Tuning a nanobody against a bacterial XRE family transcriptional regulator

The target is an XRE family transcriptional regulator from bacteria.

Target sequence: MMDLIDIHLGRRLRRRRRILGLTQQQLAGACGVRFQQIQKYECAANRMSAARLWQLAEVLEVPVSYFYEGLGQDSNADKEPEPPEPYQGKETKDLIQAFYSLSERPRQRLLDLAKSLNETDSDVVGHAFP

Starting nanobody, numbered sequentially rather than by an antibody scheme: EVQLVESGGGTVQPGGSLRLSCEVSGTISGIIFLGWDRQAPGKQRELVATIDMSGNAEYADSVKGRFAISRDKDKNTVYLEMNNLKPEDTAVYYCDVSQFIRSRRTWRDSWGQGTQVTVSS

The two are predicted to dock like this:
Amino acid sequence: MMDLIDIHLGRRLRRRRRILGLTQQQLAGACGVRFQQIQKYECAANRMSAARLWQLAEVLEVPVSYFYEGLGQDSNADKEPEPPEPYQGKETKDLIQAFYSLSERPRQRLLDLAKSLNETDSDVVGHAFP
Amino acid sequence: EVQLVESGGGTVQPGGSLRLSCEVSGTISGIIFLGWDRQAPGKQRELVATIDMSGNAEYADSVKGRFAISRDKDKNTVYLEMNNLKPEDTAVYYCDVSQFIRSRRTWRDSWGQGTQVTVSS
């Protein structure tokens, strides 16, 4: 997904800001930006430039590498992120089996349908944990 | 909506230890961080420990080396082990859950009812 890295960086930014006890407004003031910019970074609505990331790291008293920790770990991609939800675990398995029981053309149409049904509630492409 | 049920608070002498627990239930999708805040009388609430879903923890400077946060993902429970307690640790401790709602690109923070921890002479 195109913005997965931005989402991860935003999550790390929010975590560190909160552990230091800073509001978004306080962090924005320390960086010389409007508070809405911090809000958008934390929600991955704006990308952080390399220069901005360096500045944030200084204010938050962490190395730049802090923001990338955990990025790309395959263990969080498919198995351990969800607690056991019987419906989602069984439902997911059943859905996958049914999906691949279809020939290629019906599979694509089913995928297109699922995307269209989700469009009214979502401003991001899919979720990170298939 | 998430439901958070804290337990384990109490009164201990300085230098003592306590273990707080928080059971997390309800709409648990989108949880990114679990944590513990505290609020002492007349003070602002502060986040003292946080843990992500991979088990990586981070602590406020005031509690580093004395507090340990952990989670049991099979039970959706988060714990705070508090050691070498000081009178300054006296506060109401709140379980803290941060969710990211991807469809709205927004954060949602939830707190429990709180549990009192008193470190008294």

Every structure here is a computer model, and every effect on binding is predicted rather than measured.

The first mutant, I28L, has a predicted affinity similar to that of its parent, the starting nanobody. Neither isoleucine nor leucine makes a lasting contact from this CDR1 position, which probably explains the indifference. Elsewhere, binder Lys73 gains a salt bridge to target Asp78, while binder Asp109 loses one to target Arg18 and binder Ala57 loses its backbone hydrogen bond to target Arg15. The edit is not kept.

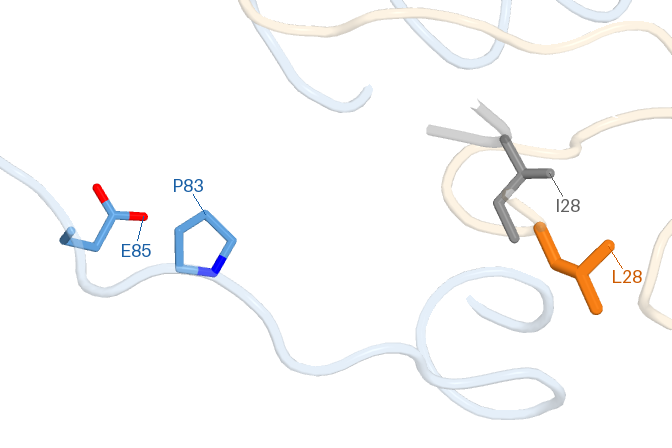
The I28L site, with the old side chain in gray, the new one in orange, and target Pro83 and Glu85 in blue. Only one of the repeated predictions is pictured each time, with dashes for its possible hydrogen bonds; the text counts only contacts that most of the models share.

In CDR2, A57N lowers the predicted affinity. Asparagine finds no stable contact to replace the alanine's backbone hydrogen bond to target Arg15, although the previous mutant loses that bond harmlessly. The cost may instead come from a shift in pose, which breaks the bonds from binder Ser98 to target Arg18 and from binder Arg105 to target Asp3. The parent stays.

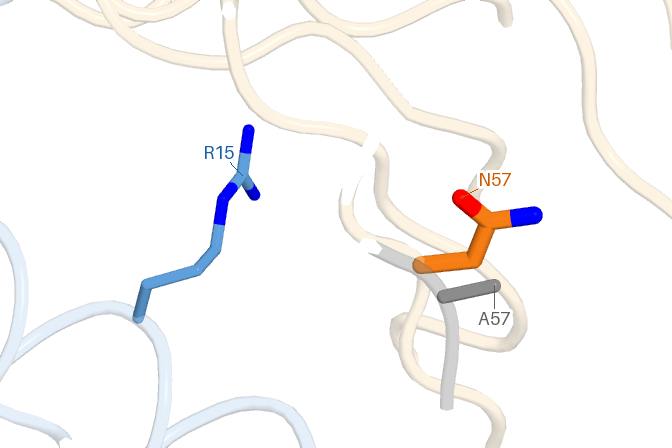
A57N beside target Arg15.

What Y59N+D96Q produces is much weaker predicted binding. Position 59 in CDR2 only grazes target Ile19, before and after. In CDR3, Asp96 forms a salt bridge with target Arg18, whereas neutral Gln96 hydrogen-bonds to target Arg15. The binder moves, and its Phe100 and Arg105 lose contact with target Cys43 and Asp3, respectively. The missing charge is a reasonable suspect, but this pair alone cannot assign blame. Both edits are dropped.

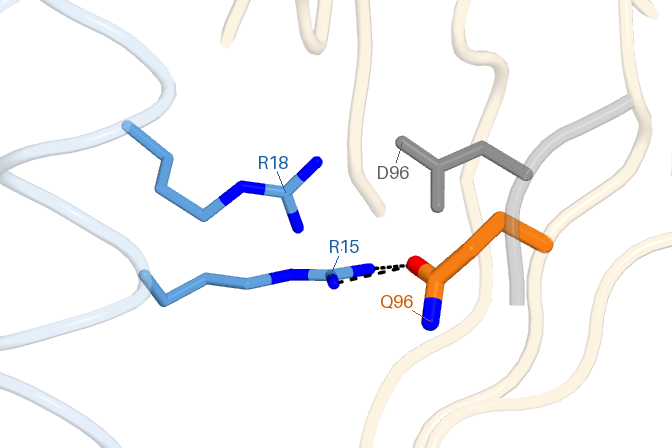
D96Q with target Arg15 and Arg18.

Swapped into the parent, I32D leaves predicted binding about the same. Ile32 in CDR1 lies against target Arg11, and aspartate preserves that packing while adding a salt bridge. Charged groups must shed water to pair up, which may cancel the benefit here. Isoleucine is retained.

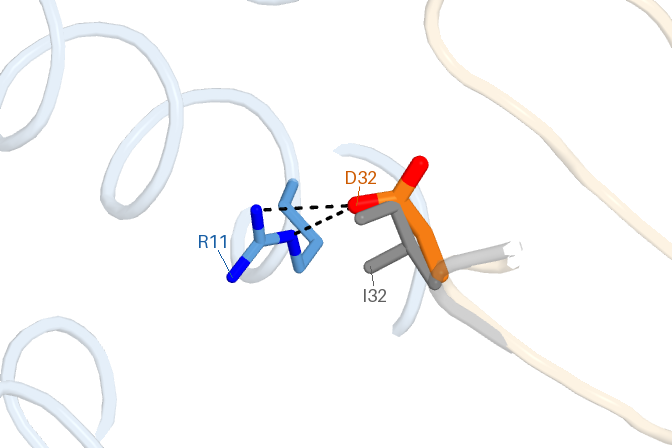
I32D and target Arg11, with the old binder laid onto the new pose.

Against the target, R102E+W107Q makes for a far worse binder in the prediction. In the parent's CDR3, Arg102 merely brushes target Leu4 and Ile7, while Trp107 rests on target Arg11 and Arg14 and hydrogen-bonds to the backbone of target Glu42. The mutant cannot be placed reliably, so its contacts are unknown. Losing the broad indole ring is a plausible cause, though the charge reversal may contribute. Neither edit survives.

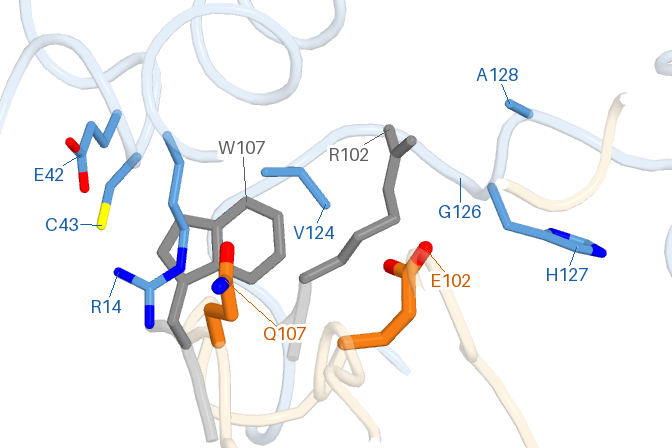
R102E+W107Q laid onto the parent's pose, with target Arg14, Glu42 and Cys43 among the residues drawn.

Mutant D96A has a much lower predicted affinity than the parent. Alanine loses the salt bridge to target Arg18 and offers no lasting contact in return, and a new backbone hydrogen bond from binder Thr50 to target Arg15 does not compensate. This edit isolates position 96 and suggests that a carboxylate facing Arg18 is an anchor. The mutant is discarded.

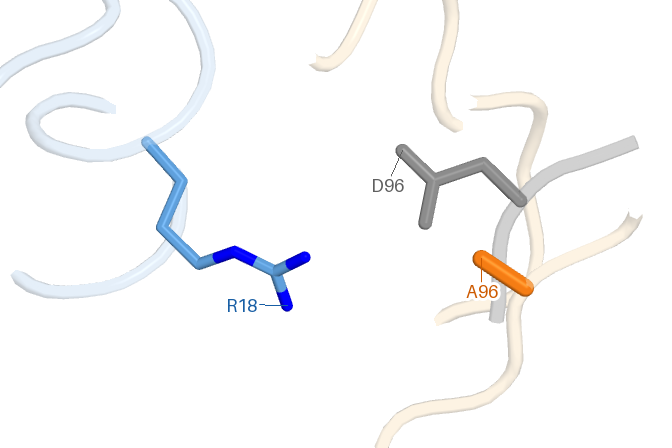
D96A with target Arg18.

Y59F keeps the predicted affinity essentially unchanged. With or without its hydroxyl, this CDR2 ring only skims target Ile19, so the hydroxyl appears to contribute little. Tyrosine stays.

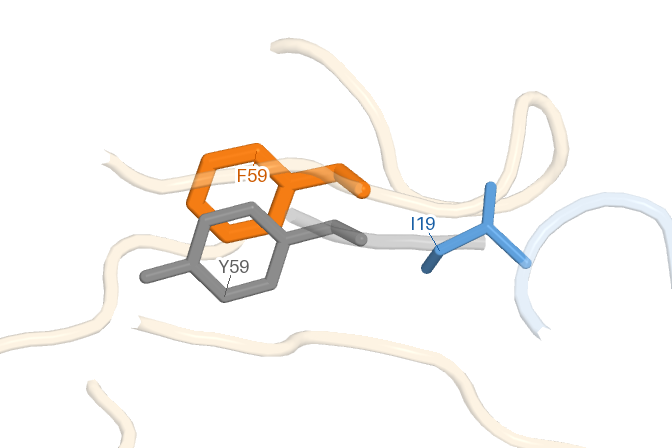
Y59F beside target Ile19.

What I32Y produces is roughly unaltered binding in the model. The bulky tyrosine gives up isoleucine's packing against target Arg11 and finds no regular partner. As the pose adjusts, binder Phe33 reaches target Arg14 and binder Arg105 hydrogen-bonds to the backbone of target Cys43, perhaps offsetting the loss. The edit is set aside.

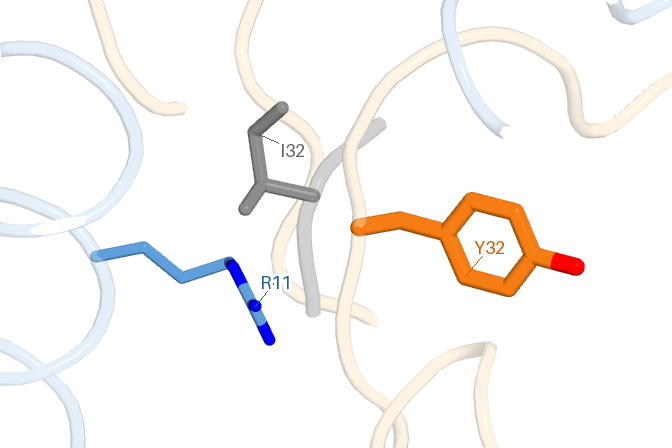
I32Y with target Arg11.

Introduced into the parent, D96E+R102Y impairs predicted binding. Within CDR3, Glu96 keeps the salt bridge to target Arg18, and Tyr102 lies against target Leu4 and Asp78, where arginine made only glancing contacts. The binder shifts, however, bringing its Asp52 near the like-charged target Glu69, taking its Phe33 off target Arg11 and breaking its Ser98 hydrogen bond to target Arg18. These changes may outweigh the new packing, but neither edit can be singled out. The parent stands.

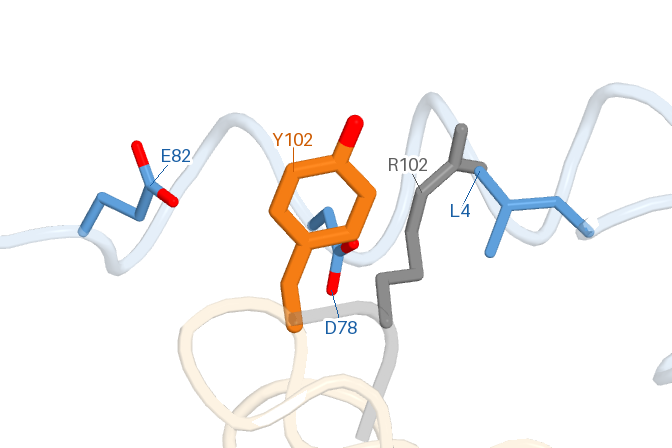
R102Y with target Leu4, Asp78 and Glu82, the old binder laid onto the new pose.

F33W makes for a better binder in the prediction. Phe33 in CDR1 contacts target Arg11 and Arg15, and tryptophan extends that coverage to Arg14. Aromatic rings pair well with arginine's flat, charged head and its aliphatic stem, so the larger ring probably suits this arginine-rich helix. Nearby, binder Thr50 now hydrogen-bonds to target Arg15, and binder Glu58 trades a salt bridge with target Arg16 for one with Arg12. This mutant becomes the parent.

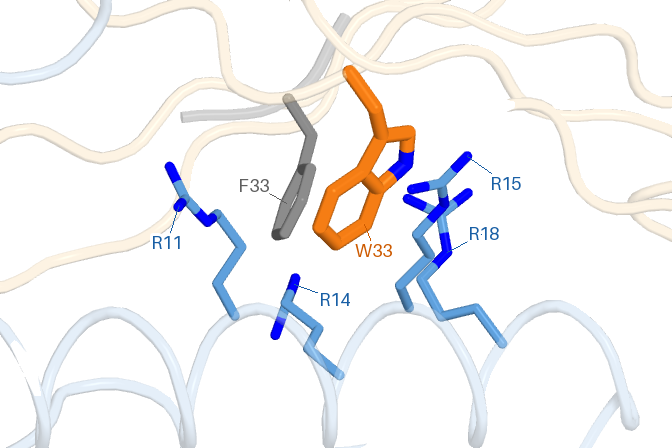
F33W with target Arg11, Arg14, Arg15 and Arg18.

For mutant D52E, predicted affinity is lower than the new parent's. Asp52 in CDR2 both packs and pairs with target Arg15. Glutamate does the same and also bridges to target Arg12, but binder Glu58 loses its own bridge to Arg12 and its packing against Arg15, turning toward target Arg16 and Ile19. The longer side chain may disturb a network that already fits. Aspartate is kept.

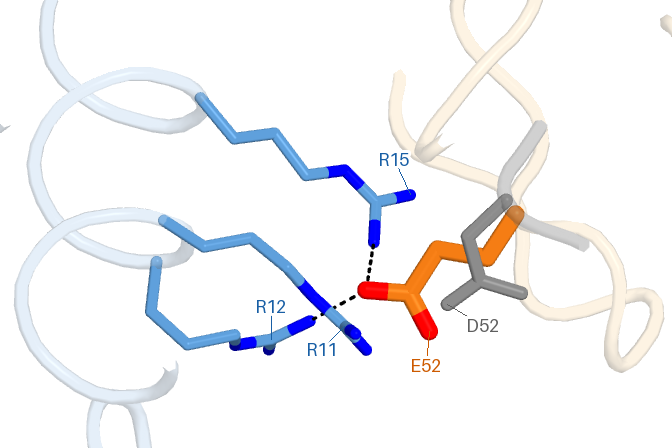
D52E with target Arg11, Arg12 and Arg15.

In CDR3, F100W sharply lowers the predicted affinity. Phenylalanine sits against target Cys43, whereas tryptophan settles on target Leu4 and Ile7. In the altered pose, binder Trp33 leaves target Arg14, and binder Glu58 again loses its bridge to target Arg12 and its packing against Arg15. This site seems unable to take a larger ring without displacing the binder. The edit is dropped.

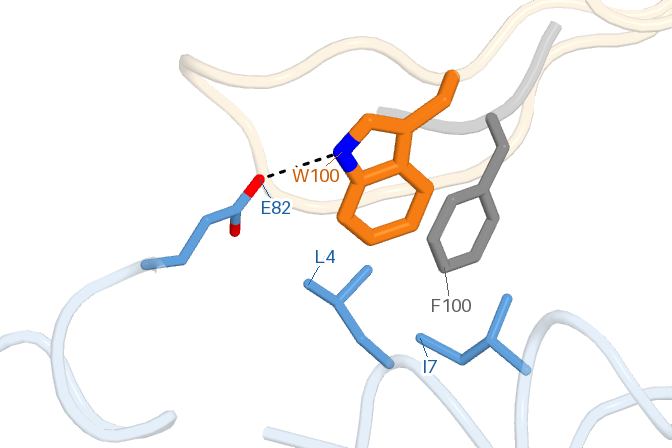
F100W with target Leu4, Ile7 and Glu82, the old binder laid onto the new pose.

What I51T+D109N produces is far weaker predicted binding. Ile51 in CDR2 hardly reaches target Arg15, but Asp109 in CDR3 forms salt bridges with both target Arg14 and Arg18. No dependable arrangement emerges for the mutant complex. Neutralizing that double bridge is the likelier cause, although the threonine could also unsettle CDR2. Both edits are rejected.

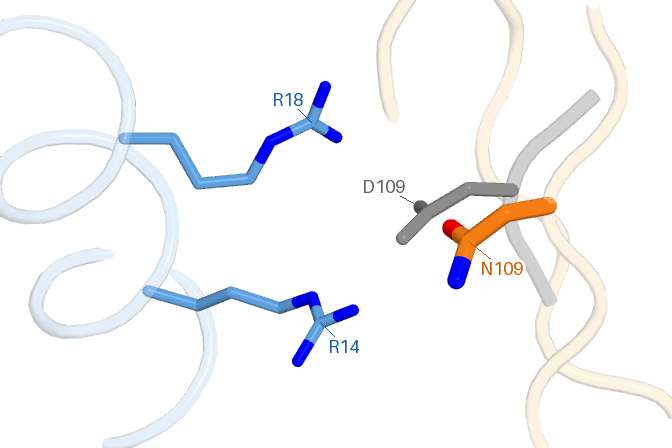
D109N with target Arg14 and Arg18, the mutant laid onto the parent's pose.

Placed in the parent, I32S boosts predicted binding. Serine still lies against target Arg11 and adds a hydrogen bond to it. Binder Arg102 also gains packing against target Ile7, while binder Glu58 loses its bridge to target Arg12. A small, neutral hydroxyl may engage Arg11 without aspartate's cost of shedding water or tyrosine's bulk. The parent now carries I32S+F33W.

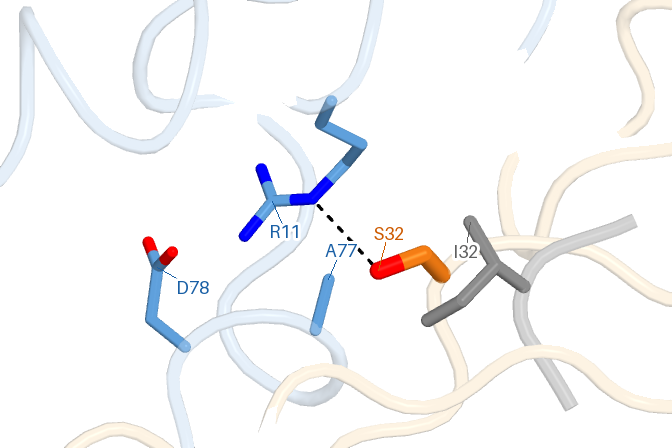
I32S with target Arg11, Ala77 and Asp78.

Against the target, G30R makes for a binder predicted to be about as good as the parent. Gly30 in CDR1 makes backbone-to-backbone hydrogen bonds with target Asn76 and Lys79. Arginine instead lies along target Glu82 and Pro83 and forms a salt bridge with Glu82. One set of contacts apparently replaces another of similar worth, and glycine remains.

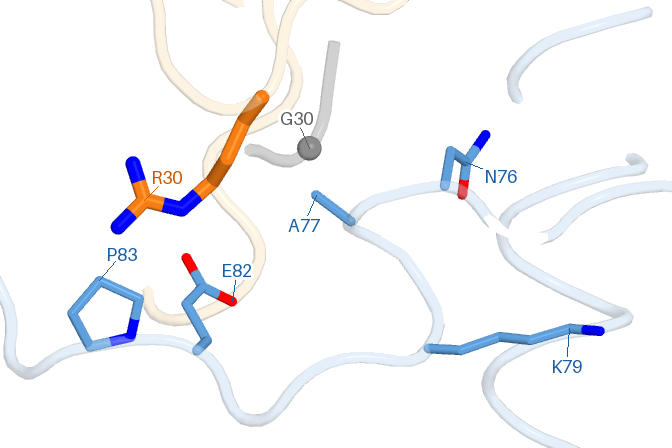
G30R with target Asn76, Ala77, Lys79, Glu82 and Pro83.

Mutant W107Y has a far lower predicted affinity than the parent. Tyrosine contacts target Ile7 and Arg11, but loses tryptophan's packing against target Arg14 and its hydrogen bond to the backbone of target Glu42. Binder Ser32 also comes away from target Arg11. This single CDR3 edit suggests that an aromatic ring is not enough, and that the indole's size and hydrogen-bond geometry matter. Tryptophan stays.

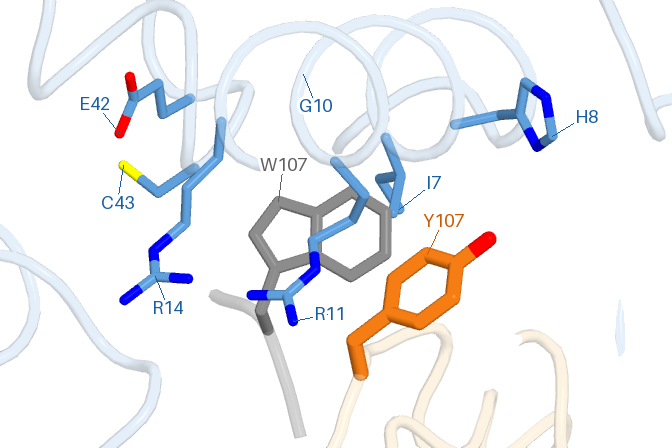
W107Y with target residues including Ile7, Arg11, Arg14 and Glu42.

T27Y+D96E raises the predicted affinity. Thr27 in CDR1 touches target Pro81, whereas tyrosine rests against target Pro83 and Glu85 and hydrogen-bonds to the Pro83 backbone. In CDR3, Glu96 preserves the salt bridge to target Arg18. Binder Ser29 and Arg102 also gain contacts with target Pro83 and Glu82, respectively. Aromatic rings pack well against proline, which makes the tyrosine an appealing explanation, but neither edit is tested alone. Both are carried forward.

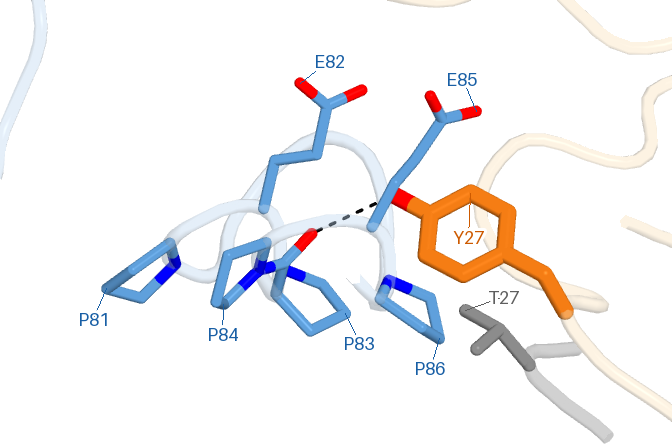
T27Y beside the target loop from Pro81 to Pro86.

What W107Y produces in this updated parent is, again, much weaker predicted binding. Tryptophan's contacts with target Arg11, Arg14 and Glu42 give way to packing against target Ile7 and Arg11, and the hydrogen bond to the Glu42 backbone disappears. Binder Ser32 loses target Arg11, and binder Ser29 loses target Pro83. The added loop contacts do not seem to make the indole dispensable, and the edit is discarded.

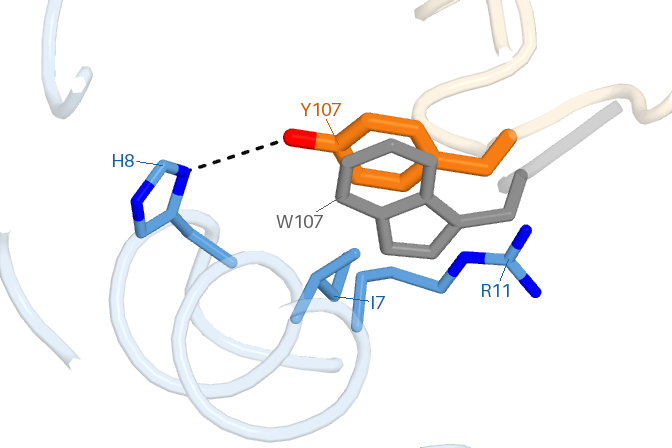
W107Y with target Ile7, His8 and Arg11, the old binder laid onto the new pose.

The best design overall is T27Y+I32S+F33W+D96E, which is predicted to bind far better than the starting nanobody and has a confidently modelled interface.

Final sequence: EVQLVESGGGTVQPGGSLRLSCEVSGYISGISWLGWDRQAPGKQRELVATIDMSGNAEYADSVKGRFAISRDKDKNTVYLEMNNLKPEDTAVYYCEVSQFIRSRRTWRDSWGQGTQVTVSS

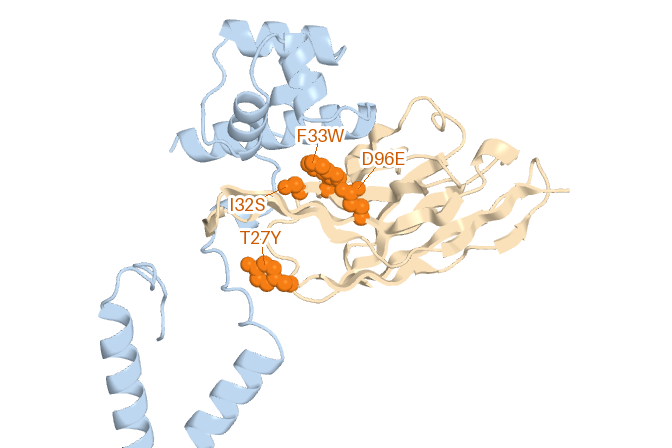
The final complex, with the target in pale blue, the binder in pale orange, and the side chains that differ from the start as orange spheres.

The predictions favor a binder that meets the target's arginine-rich helix with acids and aromatic rings. Binder Asp52 and Glu58 pair with target Arg15, an acid at binder position 96 pairs with target Arg18, and binder Asp109 bridges target Arg14 and Arg18. On the binder, tryptophan is preferred at positions 33 and 107 to lie against these arginines, serine at 32 to hydrogen-bond to target Arg11, and phenylalanine at 100 to fit beside target Ile7 and Cys43. Binder Tyr27, favored in combination with Glu96, lies along the target's proline-rich acidic loop.

The predictions argue against removing the charge at binder position 96 and probably 109, replacing Trp107, enlarging Phe100, lengthening Asp52 or putting asparagine at 57. Conservative edits at binder positions 28 and 59 change little, and a new salt bridge, as at 30 or 32, does not by itself bring tighter predicted binding.